Reading mutations in a minibinder against a Burkholderia UspA domain protein

Target, a UspA domain protein from Burkholderia: MYSLILTALDGSPSSEFAFNEAFMIASLAKASLLAISVVERAASPVDPGLPFAEVDTGRPGPQVVARALERARNICATYDVPCIARAVDSCGDGVAATIVRVAAEQGADLIVAGTRGTHGLHRHWLGSVAEQLMRTAGCPVLLVRLPAGLCGSTG

Starting binder: MILRLRLKDGKIYLSVDGKEFEAYSFSEVMKIMKENKLKKEKGNLTLSDWDKEKGEIIFELPVKRQ

Modelled complex:
């Protein structure tokens, strides 16, 4: 009775907390973990010879995505949790729709997601991706909260 | 014995010996277990129920008294 747990990585603290929870659950359940990073048709960094561009798009760059996926692979390999970590092209479908599609295609039994993305909101418990996952996923969605005070600055 | 974990809105609810606890992560659940003289038993964590209408998920974790 093995299951597949899907989690999404975008380099944010919220996604890192969600990955830690997905990893813990997979270990406890003897399940496989599928970690994906949804890539929108964003171009590569402007020029490798120049300072990296600031995060003016609000999206993590290709290098951040690659590091997150590699870290996930390394952690799972170290603790003997079966894991696939890969980037997935949204193909213009939006992040949540892409996650739901991959979950259905791969037969995921649980989606583990952060409650918020990298956007700093004043008072919100649920980001738009998480809300859409809860509404549209064909399997249970576990939302992982960030510790208090990480949703935005108090000043 | 089986520890039931009810997950809703980013919180995990559990009861040990009639006392109610809340946690925000499985790491915190493990701490609550240790503080209450429970340890993980052989067997797997399982997803036993999904109430889509309420947005609740029930996990069951095999545990034993220390």
């Amino acid at each position: 009775m093995y299951s597949l747990i899907l989690t999404a990585l975008d380099g944010s603290p919220s996604s890192e907390f969600a990955f830690n929870e997905a990893f813990m659950i997979a270990s406890l359940a003897k399940a496989s973990l599928l970690a994906i990073s949804v890539v929108e048709r964003a171009a590569s960094p402007v020029d490798p010879g120049l300072p990296f561009a600031e995060v003016d798009t609000g999206r993590p760059g290709p290098q951040v995505v690659a590091r997150a996926l590699e870290r996930a692979r390394n952690i799972c390999a170290t603790y003997d949790v079966p894991c696939i970590a890969r980037a997935v092209d949204s193909c213009g479908d939006g992040v949540a729709a892409t996650i739901v599609r991959v979950a259905a295609e791969q037969g995921a039994d649980l989606i583990v997601a952060g409650t918020r993305g990298t956007h700093g909101l004043h008072r919100h418990w649920l980001g738009s991706v998480a809300e859409q996952l809860m509404r549209t996923a064909g399997c249970p969605v576990l939302l992982v909260r960030l510790p208090a005070g990480l949703c935005g600055s108090t000043g | 014995m089986i520890l039931r974990l009810r997950l809703k809105d980013g919180k995990i609810y559990l009861s040990v010996d009639g006392k109610e606890f809340e946690a925000y992560s499985f790491s915190e659940v493990m701490k609550i277990m240790k503080e209450n003289k429970l340890k993980k038993e052989k067997g797997n964590l399982t997803l036993s129920d999904w109430d889509k209408e309420k947005g609740e998920i029930i996990f069951e974790l095999p545990v034993k008294r220390q």

All structures and outcomes here are computed predictions about the interface, not measurements.

Problem. Binder loop residue Gly10 grazes the target's Leu143 and Arg145, and binder Ser25, also in a loop, grazes target Glu21. Is the variant combining p.Gly10Phe and p.Ser25Thr a predicted gain, loss or neutral change for binding?

Solution. A predicted gain, and both mutations are kept. Phe10 lies against the target's Thr115, Leu143 and Arg145, and Thr25 against its Phe17 and Glu21, although binder Asp9 loses a backbone hydrogen bond to target Arg145. Added nonpolar contact probably outweighs that loss, but this variant cannot divide the credit.

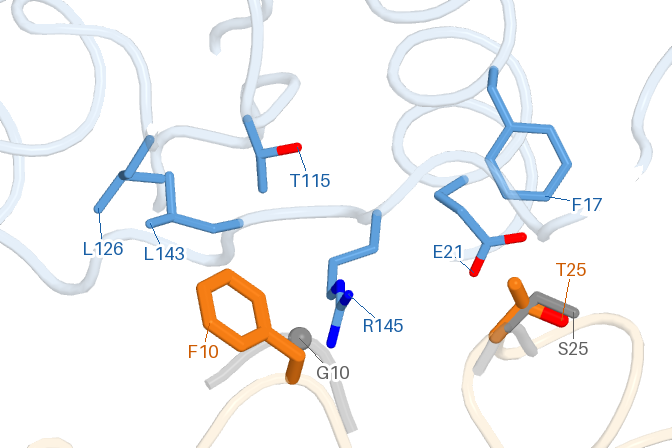
The mutations p.Gly10Phe and p.Ser25Thr near target Phe17, Glu21, Thr115, Leu143 and Arg145, with old side chains gray, new ones orange and target residues blue. The close-ups each come from a single predicted structure, whose polar contacts are dashed; the text goes by what most predictions agree on, which may be fewer bonds.

Problem. Binder loop residue Leu45 nestles against the target's Ile25, Leu28 and Ala29, with a main-chain hydrogen bond joining it to Leu28. What would you expect from p.Leu45Tyr?

Solution. Expect much weaker binding. The variant has no reliable predicted placement on the target and is dropped. A long, hydroxyl-tipped ring may not fit where leucine meets this nonpolar helix surface.

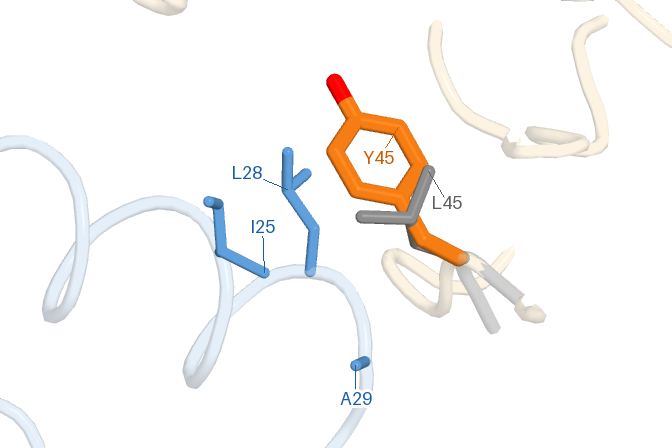
The p.Leu45Tyr variant laid onto the earlier design's pose, beside target Ile25, Leu28 and Ala29.

Problem. Trp50, on a binder strand, covers the target's loop at Gly138, Cys139 and Pro140. What is the predicted effect of p.Trp50Phe on binding?

Solution. Negative. Phe50 reaches only target Pro140, suggesting that it takes tryptophan's broader double ring to span this loop. Trp50 stays.

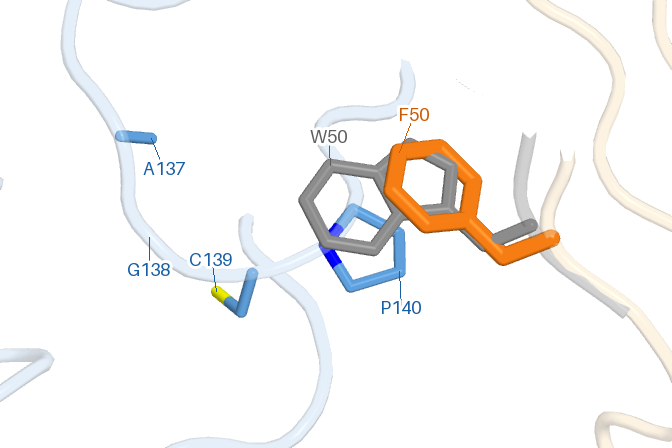
The p.Trp50Phe mutation beside the target loop from Ala137 to Pro140.

Problem. On one binder strand, Ile57 rests on target Pro140 and Phe59 just brushes target Leu110. Can p.Ile57Pro with p.Phe59Tyr be regarded as beneficial for modelled binding?

Solution. No, the pair is predicted to be highly detrimental and is discarded. No dependable complex emerges. Proline lacks the amide hydrogen used in strand pairing and could distort the sheet, but either mutation might be responsible.

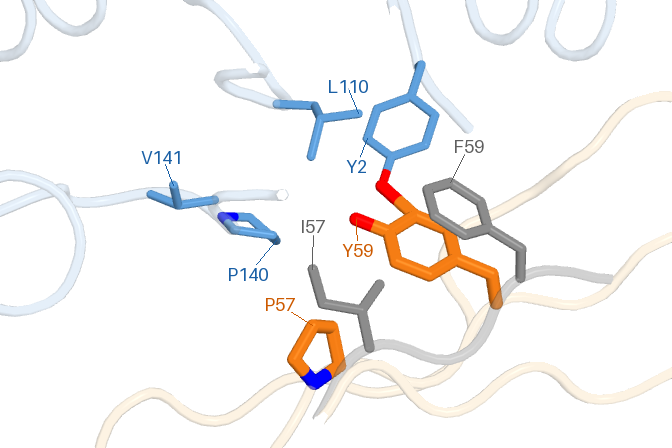
The mutations p.Ile57Pro and p.Phe59Tyr with target Tyr2, Leu110, Pro140 and Val141.

Problem. Phe26, in the binder's helix, leans on the target's Met24 and Ile25 while its backbone hydrogen-bonds to target Glu21. Estimate whether p.Phe26His improves, impairs or maintains binding.

Solution. It is predicted to impair binding severely, leaving the binder's position uncertain. Histidine's smaller, polar ring is probably a poor partner for methionine and isoleucine. Phe26 remains.

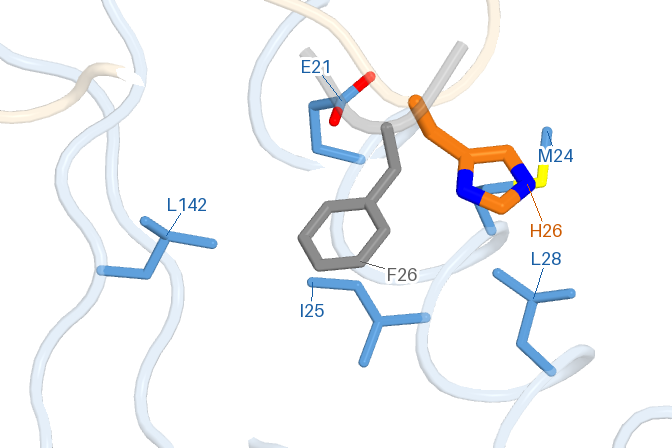
The p.Phe26His variant laid onto the earlier design's pose, near target Glu21, Met24 and Ile25.

Problem. Return to binder Phe59 and its light touch on target Leu110. Does p.Phe59Tyr alone disrupt the modelled association?

Solution. Yes, the predicted association suffers greatly, and the mutation is rejected. Tyr59 only skims the target's Ile25 and Leu110, which explains little; perhaps its hydroxyl is costly in nonpolar surroundings. The earlier double variant could therefore have fared badly even without its proline.

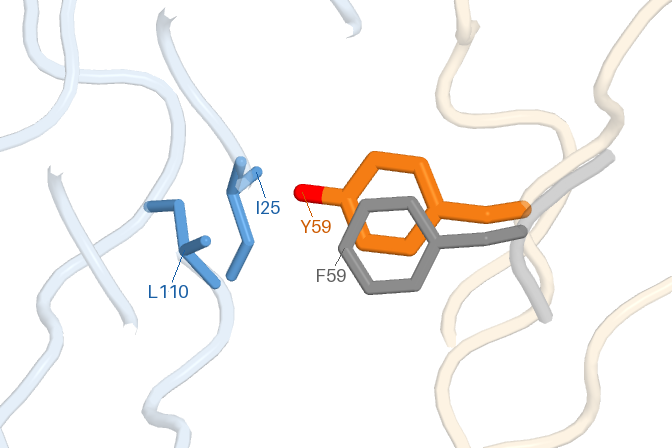
The p.Phe59Tyr mutation beside target Ile25 and Leu110.

Problem. Binder Phe26 meets the target's Glu21, Met24 and Ile25, and binder strand residue Leu47 sits against target Pro140. Would you label p.Phe26Ile with p.Leu47Ala a predicted gain, loss or neutral change?

Solution. A large predicted loss, with no trustworthy docked arrangement, so neither is kept. Both mutations remove nonpolar bulk, plausibly loosening two parts of the interface at once, though their effects cannot be separated.

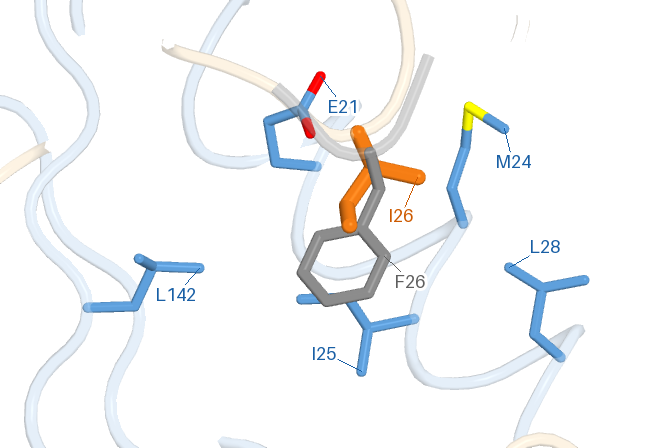
The p.Phe26Ile mutation from this pair, near target Glu21, Met24, Ile25 and Leu28.

Problem. Leu7, on the binder's first strand, touches target Leu142. What would you expect if p.Leu7Phe were applied?

Solution. Expect stronger binding, probably; this becomes the best design so far. Phe7 keeps the contact with target Leu142, and binder Phe59 now settles against that leucine too. The larger ring seems to help by consolidating a hydrophobic cluster.

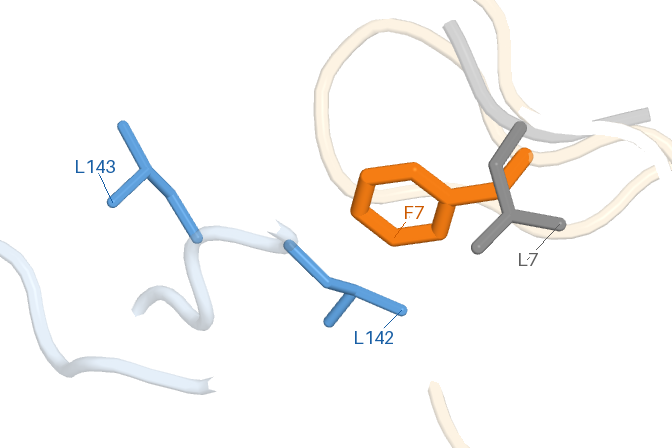
The p.Leu7Phe mutation beside target Leu142 and Leu143.

Problem. Met30, in the binder's helix, lies against target Leu28. How does p.Met30Arg affect predicted binding?

Solution. Negative, and strongly so. Arg30 contacts target Met24 in place of Leu28. The likely cost is bringing a charge onto a greasy patch that neutral, flexible methionine suits. Met30 is retained.

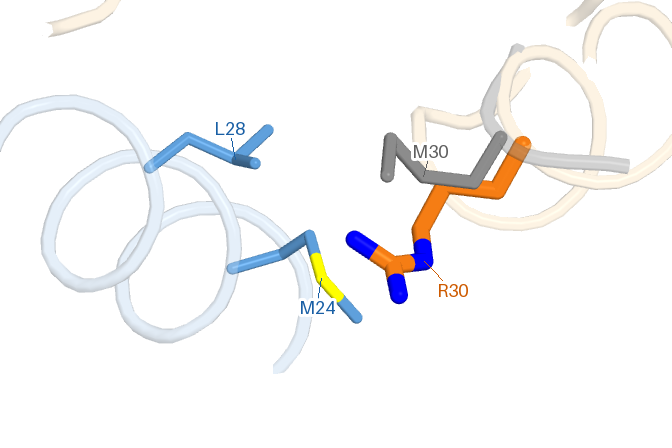
The p.Met30Arg mutation with target Met24 and Leu28.

Problem. Binder loop residue Tyr24 touched target Arg145 in the starting design but has no consistent target contact in the best design so far. Can p.Tyr24Asp be regarded as beneficial?

Solution. Yes, it is predicted to benefit binding and is carried forward. Asp24 makes no consistent contact with the target either, so the contacts leave this gain unexplained.

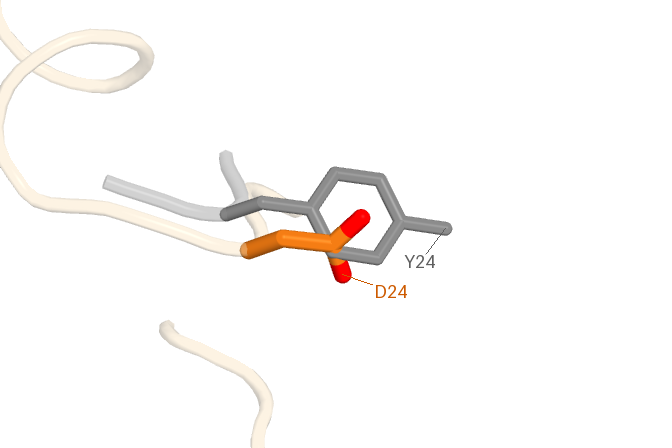
The p.Tyr24Asp mutation, with no target residue close enough to be drawn.

Problem. Binder Phe26 now presses against the target's Glu21, Met24 and Ile25, keeping its backbone hydrogen bond to the glutamate. Estimate whether p.Phe26Arg improves, impairs or maintains binding.

Solution. It likely impairs binding badly: the prediction finds no convincing way to seat the binder, and the variant is set aside. A nearby glutamate might seem to invite arginine, but this position appears to depend on nonpolar contact with the target's helix.

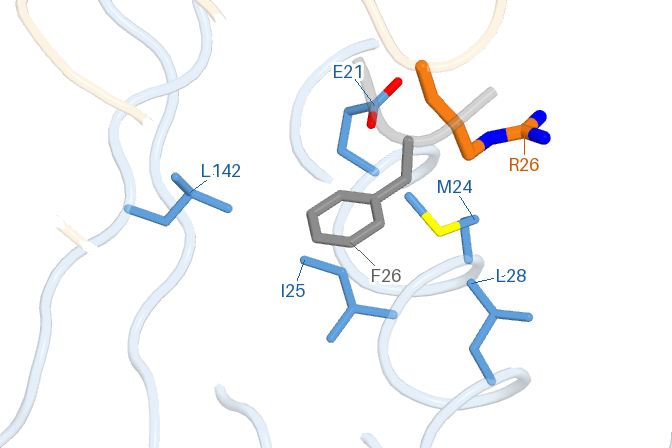
The p.Phe26Arg mutation near target Glu21, Met24 and Ile25.

Problem. Binder Phe7 rests on target Leu142. Does the reversion p.Phe7Leu disrupt the modelled association?

Solution. Yes, the predicted association weakens, so Phe7 stays. Leu7 still reaches target Leu142, but binder Phe59 loses its hold on the target's Leu110 and Leu142. This supports the idea that Phe7 works partly by positioning another binder side chain.

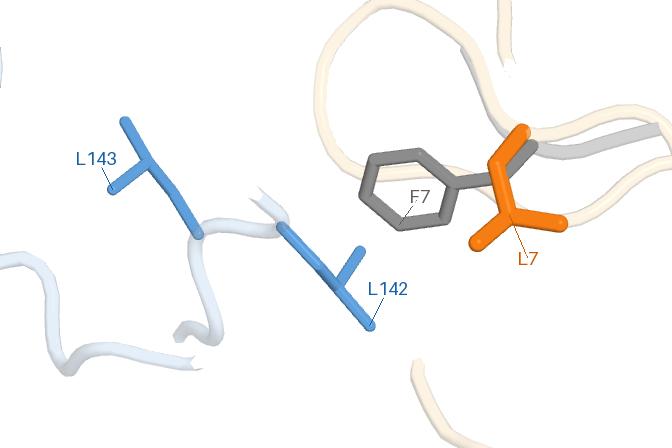
The p.Phe7Leu mutation beside target Leu142 and Leu143.

Problem. Binder Thr25 sits against the target's Phe17 and Glu21. Label the reversion p.Thr25Ser as a predicted gain, loss or neutral change.

Solution. A predicted loss. Ser25 touches the same target residues, yet binder Met30 comes away from target Leu28. Threonine's extra methyl group may steady the start of the binder's helix. Now tested on its own, Thr25 keeps its place.

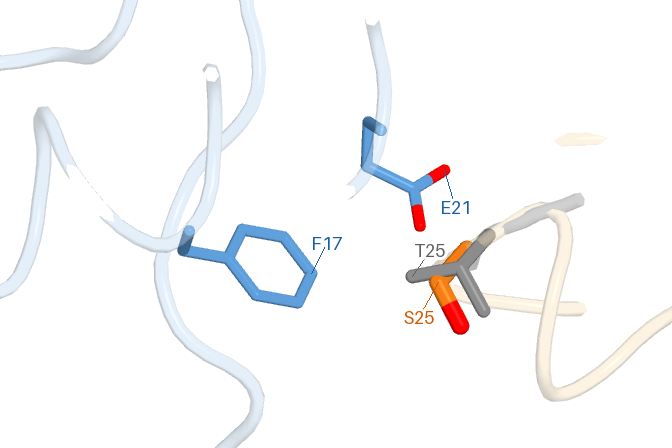
The p.Thr25Ser mutation with target Phe17 and Glu21.

Problem. Binder Trp50 spans target Gly138 to Pro140, and binder loop residue Lys52 hydrogen-bonds to the backbone of target Ala137. What would you expect from p.Trp50Leu with p.Lys52Thr?

Solution. Expect far weaker binding; the modelled complex is too uncertain to read, and both mutations are dropped. Leucine offers less surface than tryptophan, and threonine may be too short to reach the target's backbone. Either or both could matter.

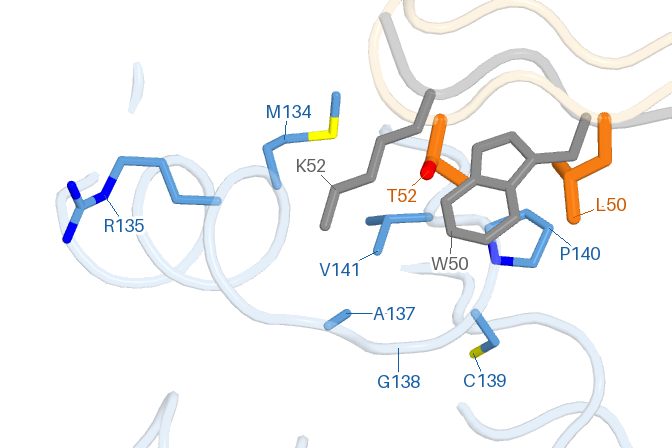
The p.Trp50Leu and p.Lys52Thr variant laid onto the earlier design's pose, near target Ala137, Gly138, Cys139 and Pro140.

Problem. Binder loop residue Asn44 touches the target's Ala29 and Lys30, while binder Phe59 lies against its Leu110 and Leu142. What is the predicted effect of p.Asn44Glu with p.Phe59Thr?

Solution. Negative, by a wide margin, so the pair is rejected. Glu44 keeps the same neighbors, whereas Thr59 leaves both leucines and touches target Tyr2. Losing the ring from the hydrophobic cluster is a plausible cause, although a contribution from Glu44 cannot be excluded.

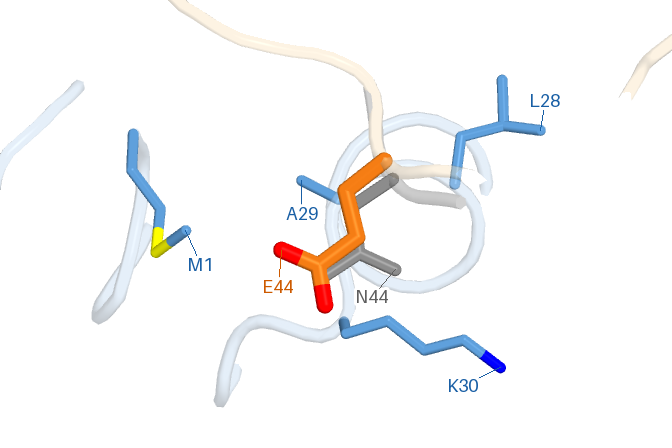
The p.Asn44Glu mutation from this pair, near target Leu28, Ala29 and Lys30.

Problem. Binder Phe7 contacts target Leu142, and binder Phe10 contacts the target's Thr115, Leu143 and Arg145. Can p.Phe7Ile with p.Phe10Gly be regarded as beneficial?

Solution. No, the pair is predicted to be very detrimental, and both phenylalanines stay. Ile7 still meets target Leu142, but Gly10 merely grazes target Leu143 and Arg145. Binder Asp9 regains its backbone hydrogen bond to that arginine, which apparently cannot make up for the lost aromatic surface. How much each mutation costs is unresolved.

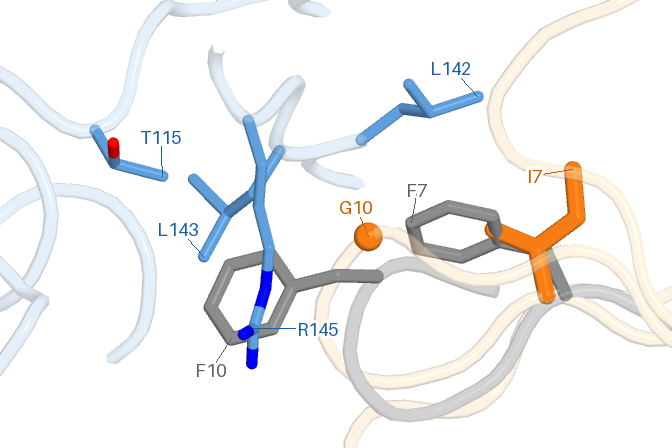
The mutations p.Phe7Ile and p.Phe10Gly with target Thr115, Leu142, Leu143 and Arg145.

Problem. Consider binder Phe10 by itself, still against the target's Thr115, Leu143 and Arg145. Estimate whether p.Phe10Trp improves, impairs or maintains binding.

Solution. It likely impairs binding and is not adopted. Trp10 retains only target Arg145. The bigger ring probably cannot settle into the space beside target Thr115 and Leu143, so fit seems to matter more than size.

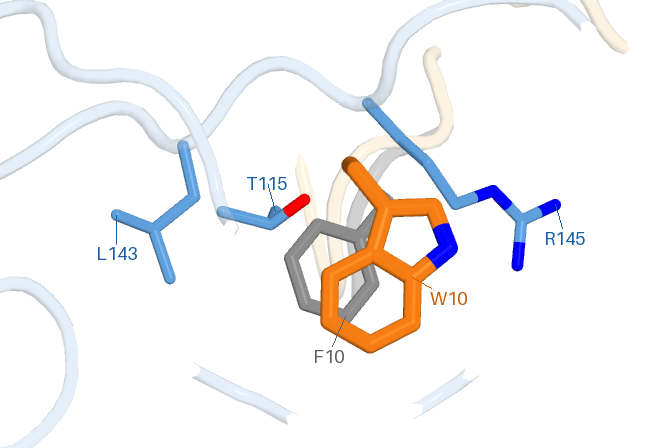
The p.Phe10Trp mutation beside target Thr115, Leu143 and Arg145.

Problem. Binder Phe26 lies on the target's Glu21, Met24 and Ile25, and binder Trp50 on its Gly138 to Pro140 loop. Does p.Phe26Tyr with p.Trp50Glu disrupt the modelled association?

Solution. Yes, the predicted disruption is severe, with no credible bound arrangement, and neither mutation is kept. Each brings polarity to a largely nonpolar contact, a hydroxyl in one case and a charge in the other. Their separate costs are unknown.

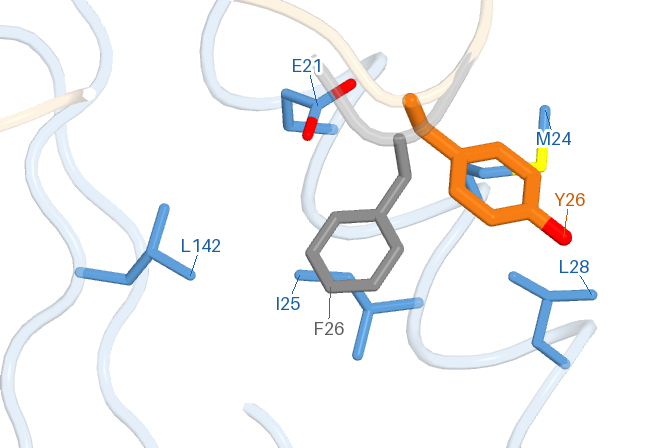
The p.Phe26Tyr mutation from this pair, with the variant laid onto the earlier design's pose near target Glu21, Met24 and Ile25.

The best design overall carries p.Leu7Phe, p.Gly10Phe, p.Tyr24Asp and p.Ser25Thr. It is predicted to bind far better than the starting design, and its interface is modelled with confidence.

Final binder: MILRLRFKDFKIYLSVDGKEFEADTFSEVMKIMKENKLKKEKGNLTLSDWDKEKGEIIFELPVKRQ

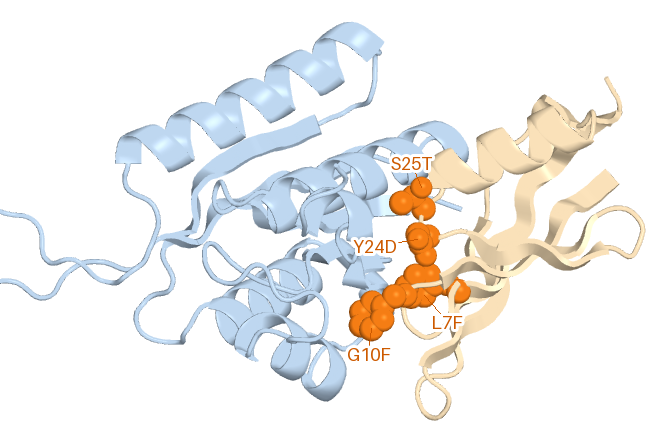
The whole final complex, with the target pale blue, the binder pale orange and side chains that differ from the start as orange spheres.

What does this target want from a binder? The predictions favor well-fitted nonpolar side chains across two neighboring surfaces. Along the target's helix from Phe17 to Ala29, they favor the binder's threonine at 25, phenylalanine at 26, methionine at 30 and leucine at 45, with backbone hydrogen bonds from binder positions 26 and 45 to target Glu21 and Leu28.

On the target's strands and adjoining loops, they favor phenylalanines at binder positions 7 and 59 around target Leu142, another at 10 against target Thr115, Leu143 and Arg145, and tryptophan at 50 across target Gly138 to Pro140. Binder Leu47, Ile57 and the hydrogen-bonding Lys52 complete this side, though they were changed only in pairs. Aspartate is preferred to tyrosine at binder position 24 for reasons the contacts do not reveal.

The predictions disfavor polar or charged replacements at binder positions 26 and 30, tyrosine at 45 or 59, a smaller side chain at 7 or 50, and a bulkier ring at 10.